Substitutions in an antibody Fv designed against RsfS

The starting design was an antibody Fv that sat against the ribosomal silencing factor RsfS from Synergistaceae, mostly through its heavy chain. All structures and outcomes here were computed, and none was tested by experiment.

Target: MSSVEPMGSQIRVPDGEASESLFKRYRALGIRLMDKHAKDVTFIDVRNTLGVADLFVIVTALNDVHMDALEAEAEEYLESHFDSIRREGEDSRRWRLLDAGDVVVHIFSRDARDFYRIEKIWGDSEVMTFEDPDA

Starting design: VH: QITLKESGPTLVKPTQTLTLTCTFSGFSLGTDGAMVSWIRQPPGKALEWLASIPNPYLKNNNPSLKSRLTVTKDTSKNQVVLTMTNMDPVDTATYYCARFDETPDGPVGFAVWGQGTLVTVSS VL: DIQMTQSPSSLSTSVGDRVTITCRASQGISNSLAWYQQKPGKAPKLLIYAASSLQSGVASRFSGSGSGTDFTFTISSLQPEDVATYFCQQYRNSIFTFGQGTKLEIK

Computed backbone of the complex, before any changes:
């Protein structure tokens, strides 16, 4: 793992480049969510399958209050790096979504994450999972 | 009131691509647990789930048919479109679109169905 | 994928009789199991969800029970309008599978 942290650049990683470069760009987002105790923080390189987004960030919240905290943290990061954010599921206890174009953050309850199996759907994509310090 | 209706050709030839449209009203697709799915039923046989699309970033295809299926949505028209390539006579079936419901307490199931459309695959 | 095995495949009984249909999942699905009724030429109708919860507008003679892998659907007193095919369906995850169905007829 490179020690160089992503700078949150607006510059898109070119298609065909190593996923590690993409993951490094957004590593700070992952660390911020981990600092808020998000579970199973996972990056998925979706450049080859969606055509418009580069990265999915998938996290699991423990409860509604935790989901609010994770949403606020992700929103703060995305608003500082992107021009606009689209939101879905703002009142949901199961699945909330923050879409900044290049980066889409998914916040799930455990049950909803298991139900939708979002990372399995993208099983051919490159994936990075952050190590859970509480494990 | 929630409604769904399937539309598209009722007869296709082997090897052709089938395109079916589900037009819905009374709800929006999103992360609130509502999603539209395609389900088919060959004459006299069991129901087979084909694909689901809860929002533009999550779609899920039946693994046994994965390479043949494309599902997309057009939220401005309240439509979900299924495309199925390389049709064969064994694909003759009634094709349904259906809404999978959730409550805050969890999934409920396919509570609302379209009327279905019979698609026959023959020369 | 989770396979659903339903039995019997067909059943013929009398008005007023108790009807029992079973469904078995190939692995644990907790209570994520629905039952549907389908009449000829019609789309399925959801009757039971979460193994035992009655869908709104469904007659109280229909019920469901079970958890894990073994599930039972019951009609307490068969009515003429209950002639149909009945399906179970698992939704433990979003890769949905259905039982093969039970065709119910009246003698």
């Amino acid at each position: 793992m490179s020690s160089v942290e992503p700078m949150g650049s607006q510059i898109r990683v070119p298609d065909g480049e190593a996923s590690e470069s993409l993951f490094k760009r957004y590593r700070a987002l992952g660390i911020r969510l981990m600092d808020k105790h998000a579970k199973d923080v996972t990056f998925i390189d979706v450049r080859n399958t969606l055509g418009v987004a580069d990265l999915f960030v998938i996290v699991t919240a423990l409860n509604d209050v935790h989901m609010d905290a994770l949403e606020a943290e992700a929103e703060e990061y995305l608003e500082s790096h992107f021009d606009s954010i689209r939101r879905e599921g703002e009142d949901s206890r199961r699945w909330r979504l923050l879409d900044a174009g290049d980066v889409v953050v998914h916040i799930f309850s455990r049950d909803a994450r298991d139900f939708y199996r979002i990372e399995k759907i993208w099983g051919d994509s490159e994936v990075m999972t952050f190590e859970d310090p509480d494990a | 009131q929630i409604t769904l209706k399937e539309s598209g050709p009722t007869l296709v030839k082997p090897t052709q691509t089938l395109t079916l449209t589900c037009t819905f009203s009374g709800f929006s697709l999103g992360t609130d647990g509502a999603m539209v799915s395609w389900i088919r039923q060959p004459p006299g046989k069991a129901l087979e789930w084909l694909a689901s699309i809860p929002n533009p970033y999550l779609k899920n295809n039946n693994p046994s048919l994965k390479s043949r299926l494309t599902v997309t949505k057009d939220t401005s028209k309240n439509q979900v479109v299924l495309t199925m390539t390389n049709m064969d006579p064994v694909d003759t079936a009634t094709y349904y679109c259906a809404r999978f419901d959730e409550t805050p307490d969890g999934p409920v199931g396919f509570a609302v169905w379209g009327q279905g459309t019979l698609v026959t695959v023959s020369s | 994928d989770i396979q659903m095995t339903q039995s019997p495949s067909s059943l013929s009984t009398s008005v007023g009789d108790r009807v029992t249909i079973t469904c078995r999942a190939s692995q644990g699905i907790s209570n994520s199991l629905a039952w549907y009724q389908q009449k000829p030429g019609k789309a399925p109708k959801l009757l039971i969800y979460a193994a035992s919860s009655l869908q709104s507008g469904v007659a109280s003679r229909f019920s469901g029970s079970g958890s894990g892998t073994d599930f039972t659907f019951t009609i307490s007193s068969l009515q003429p309008e209950d002639v149909a095919t009945y399906f179970c369906q698992q939704y433990r995850n979003s890769i949905f599978t259905f039982g093969q169905g039970t065709k119910l007829e009246i003698k």

Binder residues are marked HC (heavy chain) or LC (light chain) and numbered sequentially along each chain, without an antibody scheme. Unmarked residues belong to the target.

CDR-H2 lay across the target's strands, with HC P54, HC N55 and HC L58 against W95, and HC Y57 reaching F56, L97 and D99. On a nearby helix, F115 was surrounded by HC M35, HC F100, HC P107 and CDR-L3. HC E102 formed a salt bridge with the loop residue R94. Each mutant was compared with its parent, the best design up to that point.

The HC L58I mutant was predicted to bind about as well as the parent, which was retained. Isoleucine kept leucine's contacts with W95, I118 and I121 but lost Y116, suggesting that this hydrophobic patch tolerated a change in branching.

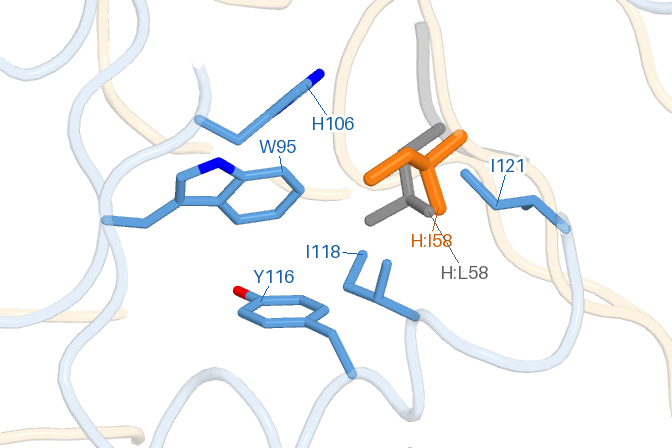
HC L58I near W95, Y116, I118 and I121, with the old side chain gray, the new one orange and target residues blue. Dashes in these pictures mark polar contacts in a single prediction; the text counts only contacts that most of the models share.

The binder bearing HC Y57F performed like the parent in the predictions and was not kept. Removing the hydroxyl cost the hydrogen bond to D99, but the ring still lay against F56 and D99, and it traded L97 for V104. The ring probably mattered more than the hydrogen bond.

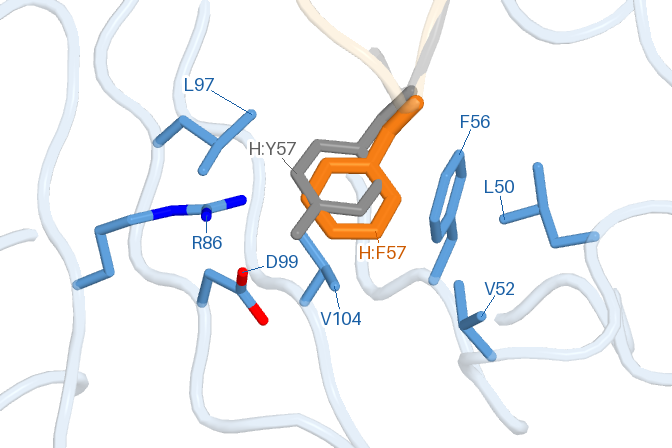
HC Y57F among F56, L97, D99 and V104.

For HC P107N, predicted affinity stayed about level, and the parent remained. Asparagine preserved proline's contact with F115 and added a hydrogen bond to R94. Such bonds often yield little, because both partners must first give up water.

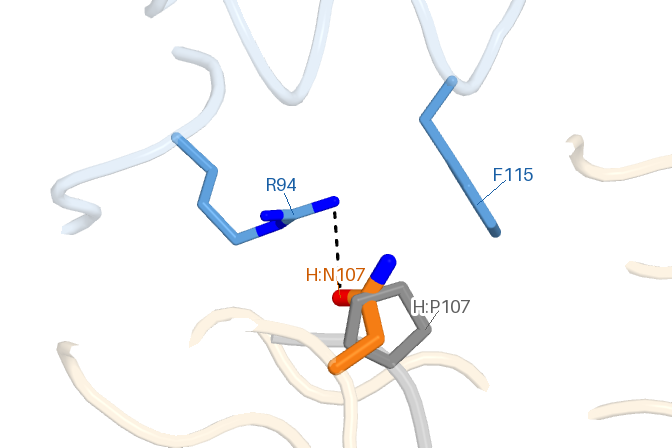
HC P107N beside R94 and F115.

The mutant combining HC N55M, HC Y57I and LC N93Q was, by prediction, probably a worse binder and was dropped. The original residues had touched W95, the patch around F56, and F115 and R117, respectively. The mutant could not be placed reliably on the target, so its contacts offered no explanation, and no single substitution could be blamed.

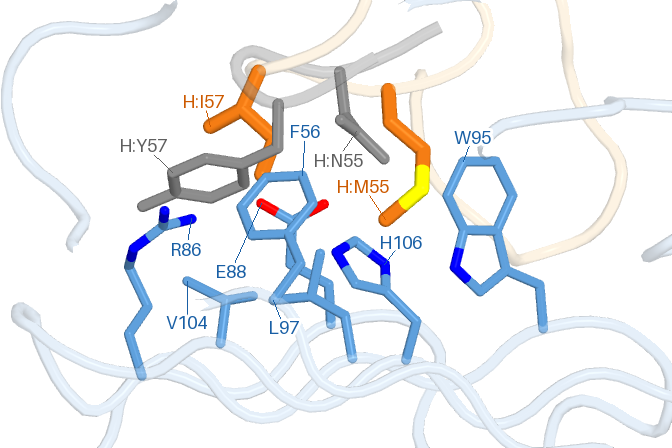
HC Y57I and HC N55M with F56, W95, L97 and V104.

The mutant with HC T31R, HC D32S and HC P56I was expected to bind far more tightly and became the parent. HC T31 had only grazed S92, whereas arginine lay against E90 and D91, forming salt bridges and backbone hydrogen bonds with both. The other two positions had lacked steady contacts; now HC S32 brushed G89 and S92, and HC I56 made a backbone hydrogen bond to E88.

Adding a positive charge and removing a negative one plausibly suited this acidic loop, although this mutant alone could not divide the credit. The pose also shifted: HC Y57 reached M7 and L50, and HC L58 reached W122, while HC M35 lost F115 and LC S94 lost its backbone bond to it.

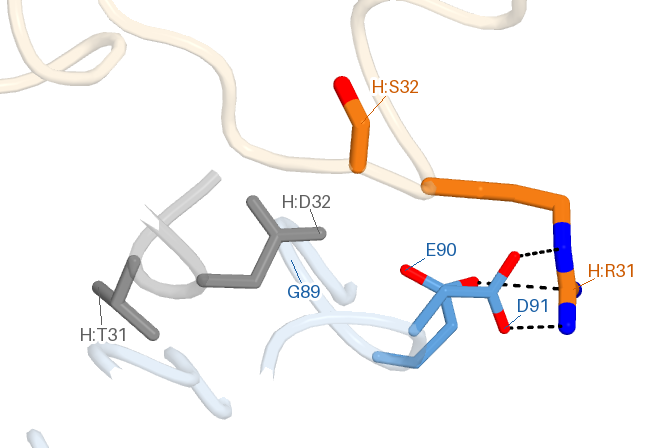
HC T31R and HC D32S near G89, E90 and D91, with the old binder laid onto the new pose.

The binder bearing HC R31N, HC N60S and LC S94I was predicted to underperform the parent and was set aside. Asparagine lost arginine's hold on E90 and D91, and serine lost the contacts HC N60 had made with S3 and V4 in the parent. As the pose moved, LC I94 engaged F115 and Y116, where serine had made only glancing contacts. The gains at the helix apparently could not offset the losses elsewhere.

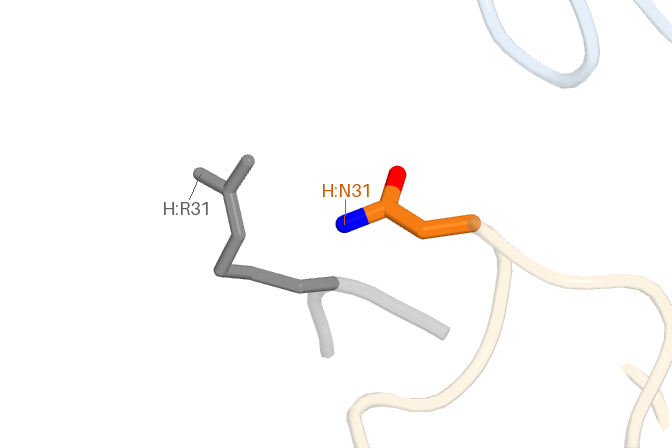
HC R31N, with the old binder laid onto the new pose.

For LC F96L, predicted affinity rose, and the substitution was carried forward. Phenylalanine had pressed against F115, which leucine scarcely reached, so the local contact did not explain the gain. Elsewhere, HC M35 regained F115, HC G33 made a backbone hydrogen bond to W95, and HC L58 met F108, although HC P54 and HC L58 left W95. The smaller side chain may have let the heavy chain settle differently.

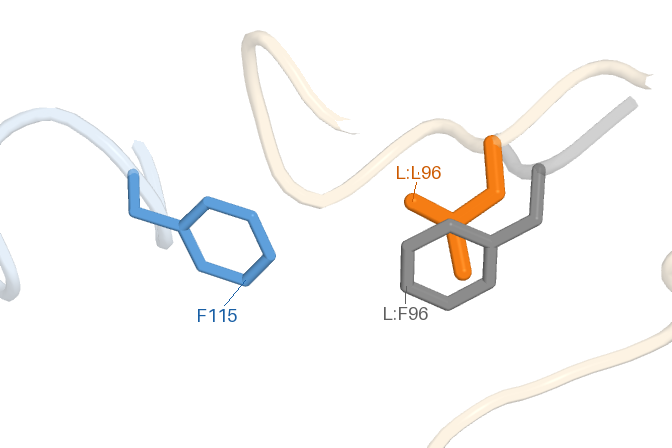
LC F96L beside F115.

HC I56F was computed to be a probable step down and was discarded. Both residues made the same backbone hydrogen bond to E88, and the ring added no packing of its own. HC G33 lost its bond to W95, and HC L58 moved from F108 and I118 to W95, so the extra bulk may have disturbed its neighbours.

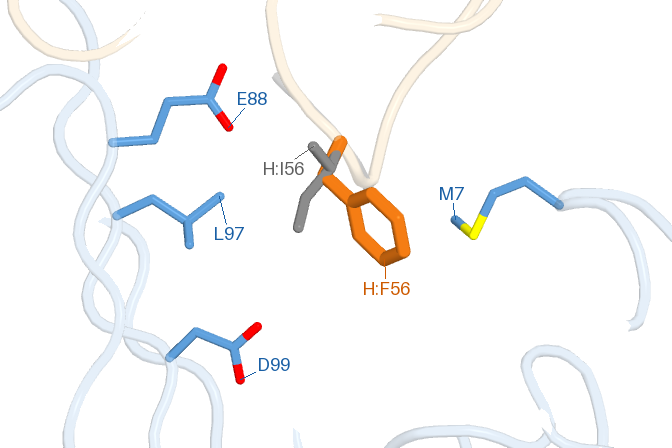
HC I56F near M7, E88, L97 and D99.

The HC E102R mutant was expected to bind far less tightly, leaving the parent in place. Arginine still touched R94, but glutamate's salt bridge had given way to two positive charges close together. Repulsion was the likely cause.

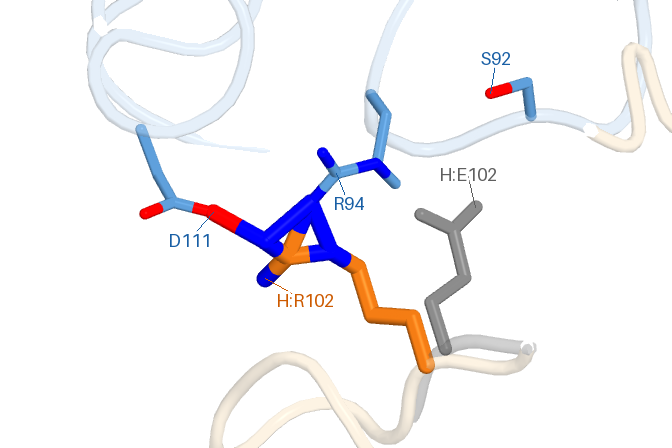
HC E102R near S92, R94 and D111.

The binder bearing HC R31T underperformed the parent in the predictions and was not kept. Threonine retained the backbone hydrogen bonds to E90 and D91 but lost the packing and salt bridges. This reversion isolated one of the three substitutions adopted together, and indicated that the arginine side chain itself contributed.

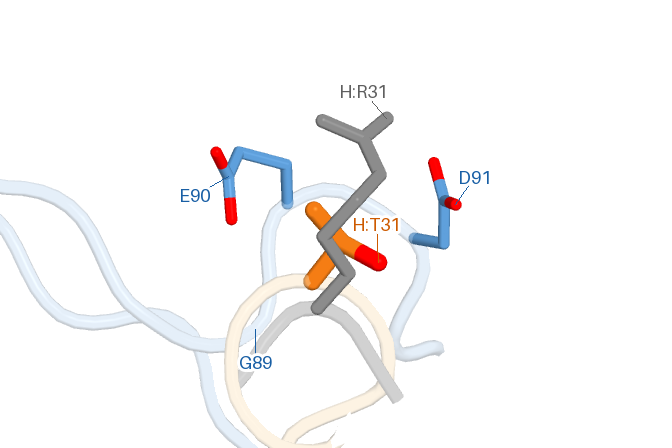
HC R31T beside G89, E90 and D91.

For HC R31E, predicted affinity fell steeply, and arginine stayed. The backbone bonds again survived, but glutamate put a negative charge next to D91. The order at this position, positive ahead of neutral ahead of negative, was what an acidic loop would be expected to prefer.

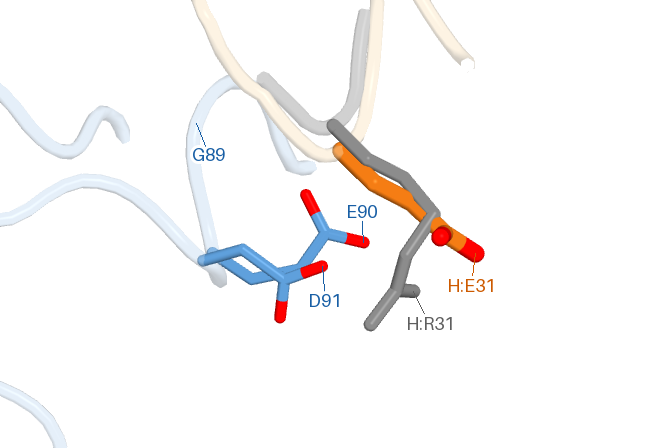
HC R31E beside G89, E90 and D91.

HC M35R was, by prediction, probably a far worse binder and was dropped. Methionine had nestled against F115 and Y116, whereas arginine only skimmed them. This aromatic site likely favored a flexible nonpolar side chain over a charge that is costly to bury.

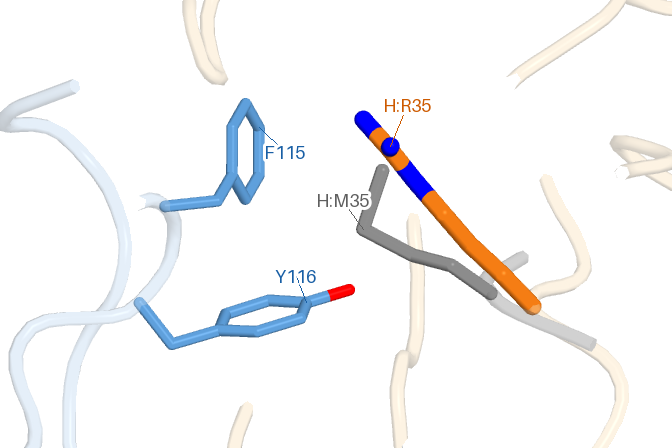
HC M35R beside F115 and Y116.

The HC P54A mutant was expected to bind more tightly and became the parent. Proline had rested on Y116 alone; alanine reached both Y116 and W95, and HC L58 also regained W95. HC I56 and HC T75 lost their contacts with E88. Removing the proline ring may have let CDR-H2 fit the aromatic surface more closely.

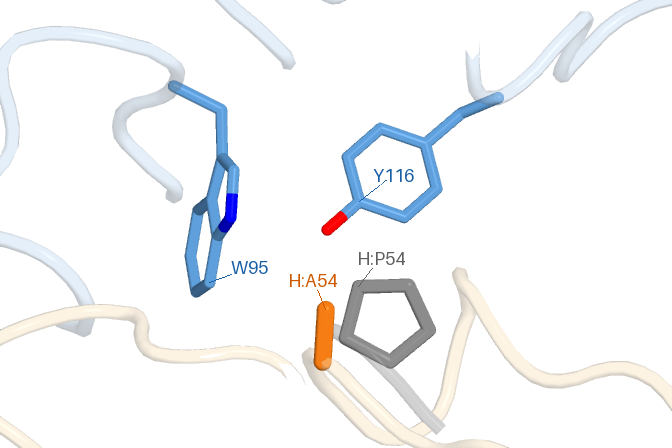
HC P54A beside W95 and Y116.

The binder bearing LC I95D was predicted to perform like the parent and was not adopted. Isoleucine had hardly touched R117, and aspartate formed a salt bridge with it. The cost of taking water from both charges may have cancelled the attraction.

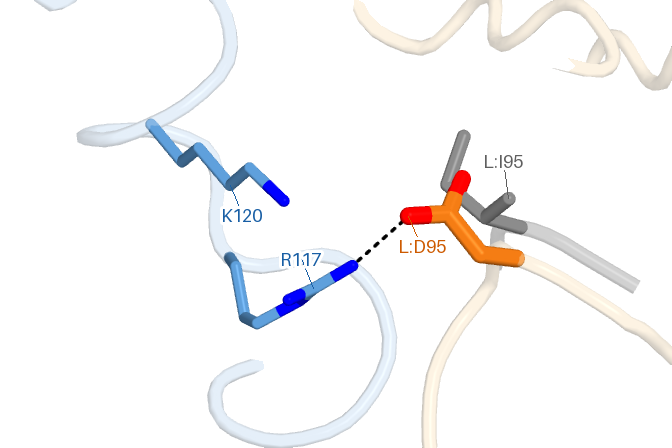
LC I95D near R117 and K120.

The best design overall carried HC T31R, HC D32S, HC P54A, HC P56I and LC F96L. It was predicted to bind far better than the start, and its interface was modelled with confidence.

Final design: VH: QITLKESGPTLVKPTQTLTLTCTFSGFSLGRSGAMVSWIRQPPGKALEWLASIANIYLKNNNPSLKSRLTVTKDTSKNQVVLTMTNMDPVDTATYYCARFDETPDGPVGFAVWGQGTLVTVSS VL: DIQMTQSPSSLSTSVGDRVTITCRASQGISNSLAWYQQKPGKAPKLLIYAASSLQSGVASRFSGSGSGTDFTFTISSLQPEDVATYFCQQYRNSILTFGQGTKLEIK

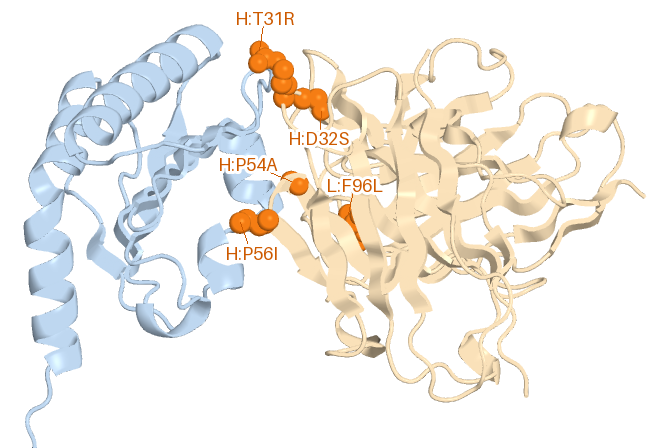
The final complex, with the target pale blue, the binder pale orange and the side chains that differ from the start as orange spheres.

The predictions favored a binder that matched the target's loop charges, with arginine at HC 31 facing E90 and D91, and glutamate at HC 102 facing R94. They also favored nonpolar packing: methionine at HC 35 against F115 and Y116, a small alanine at HC 54 against W95 and Y116, an aromatic ring at HC 57 near F56, and leucine or isoleucine at HC 58 against W95 and I118. Aliphatic residues fared better than phenylalanine at HC 56 and LC 96. The changes most to be avoided were like charges beside D91 or R94 and arginine at HC 35, while extra polar contacts from HC 107 or LC 95 brought no clear predicted gain.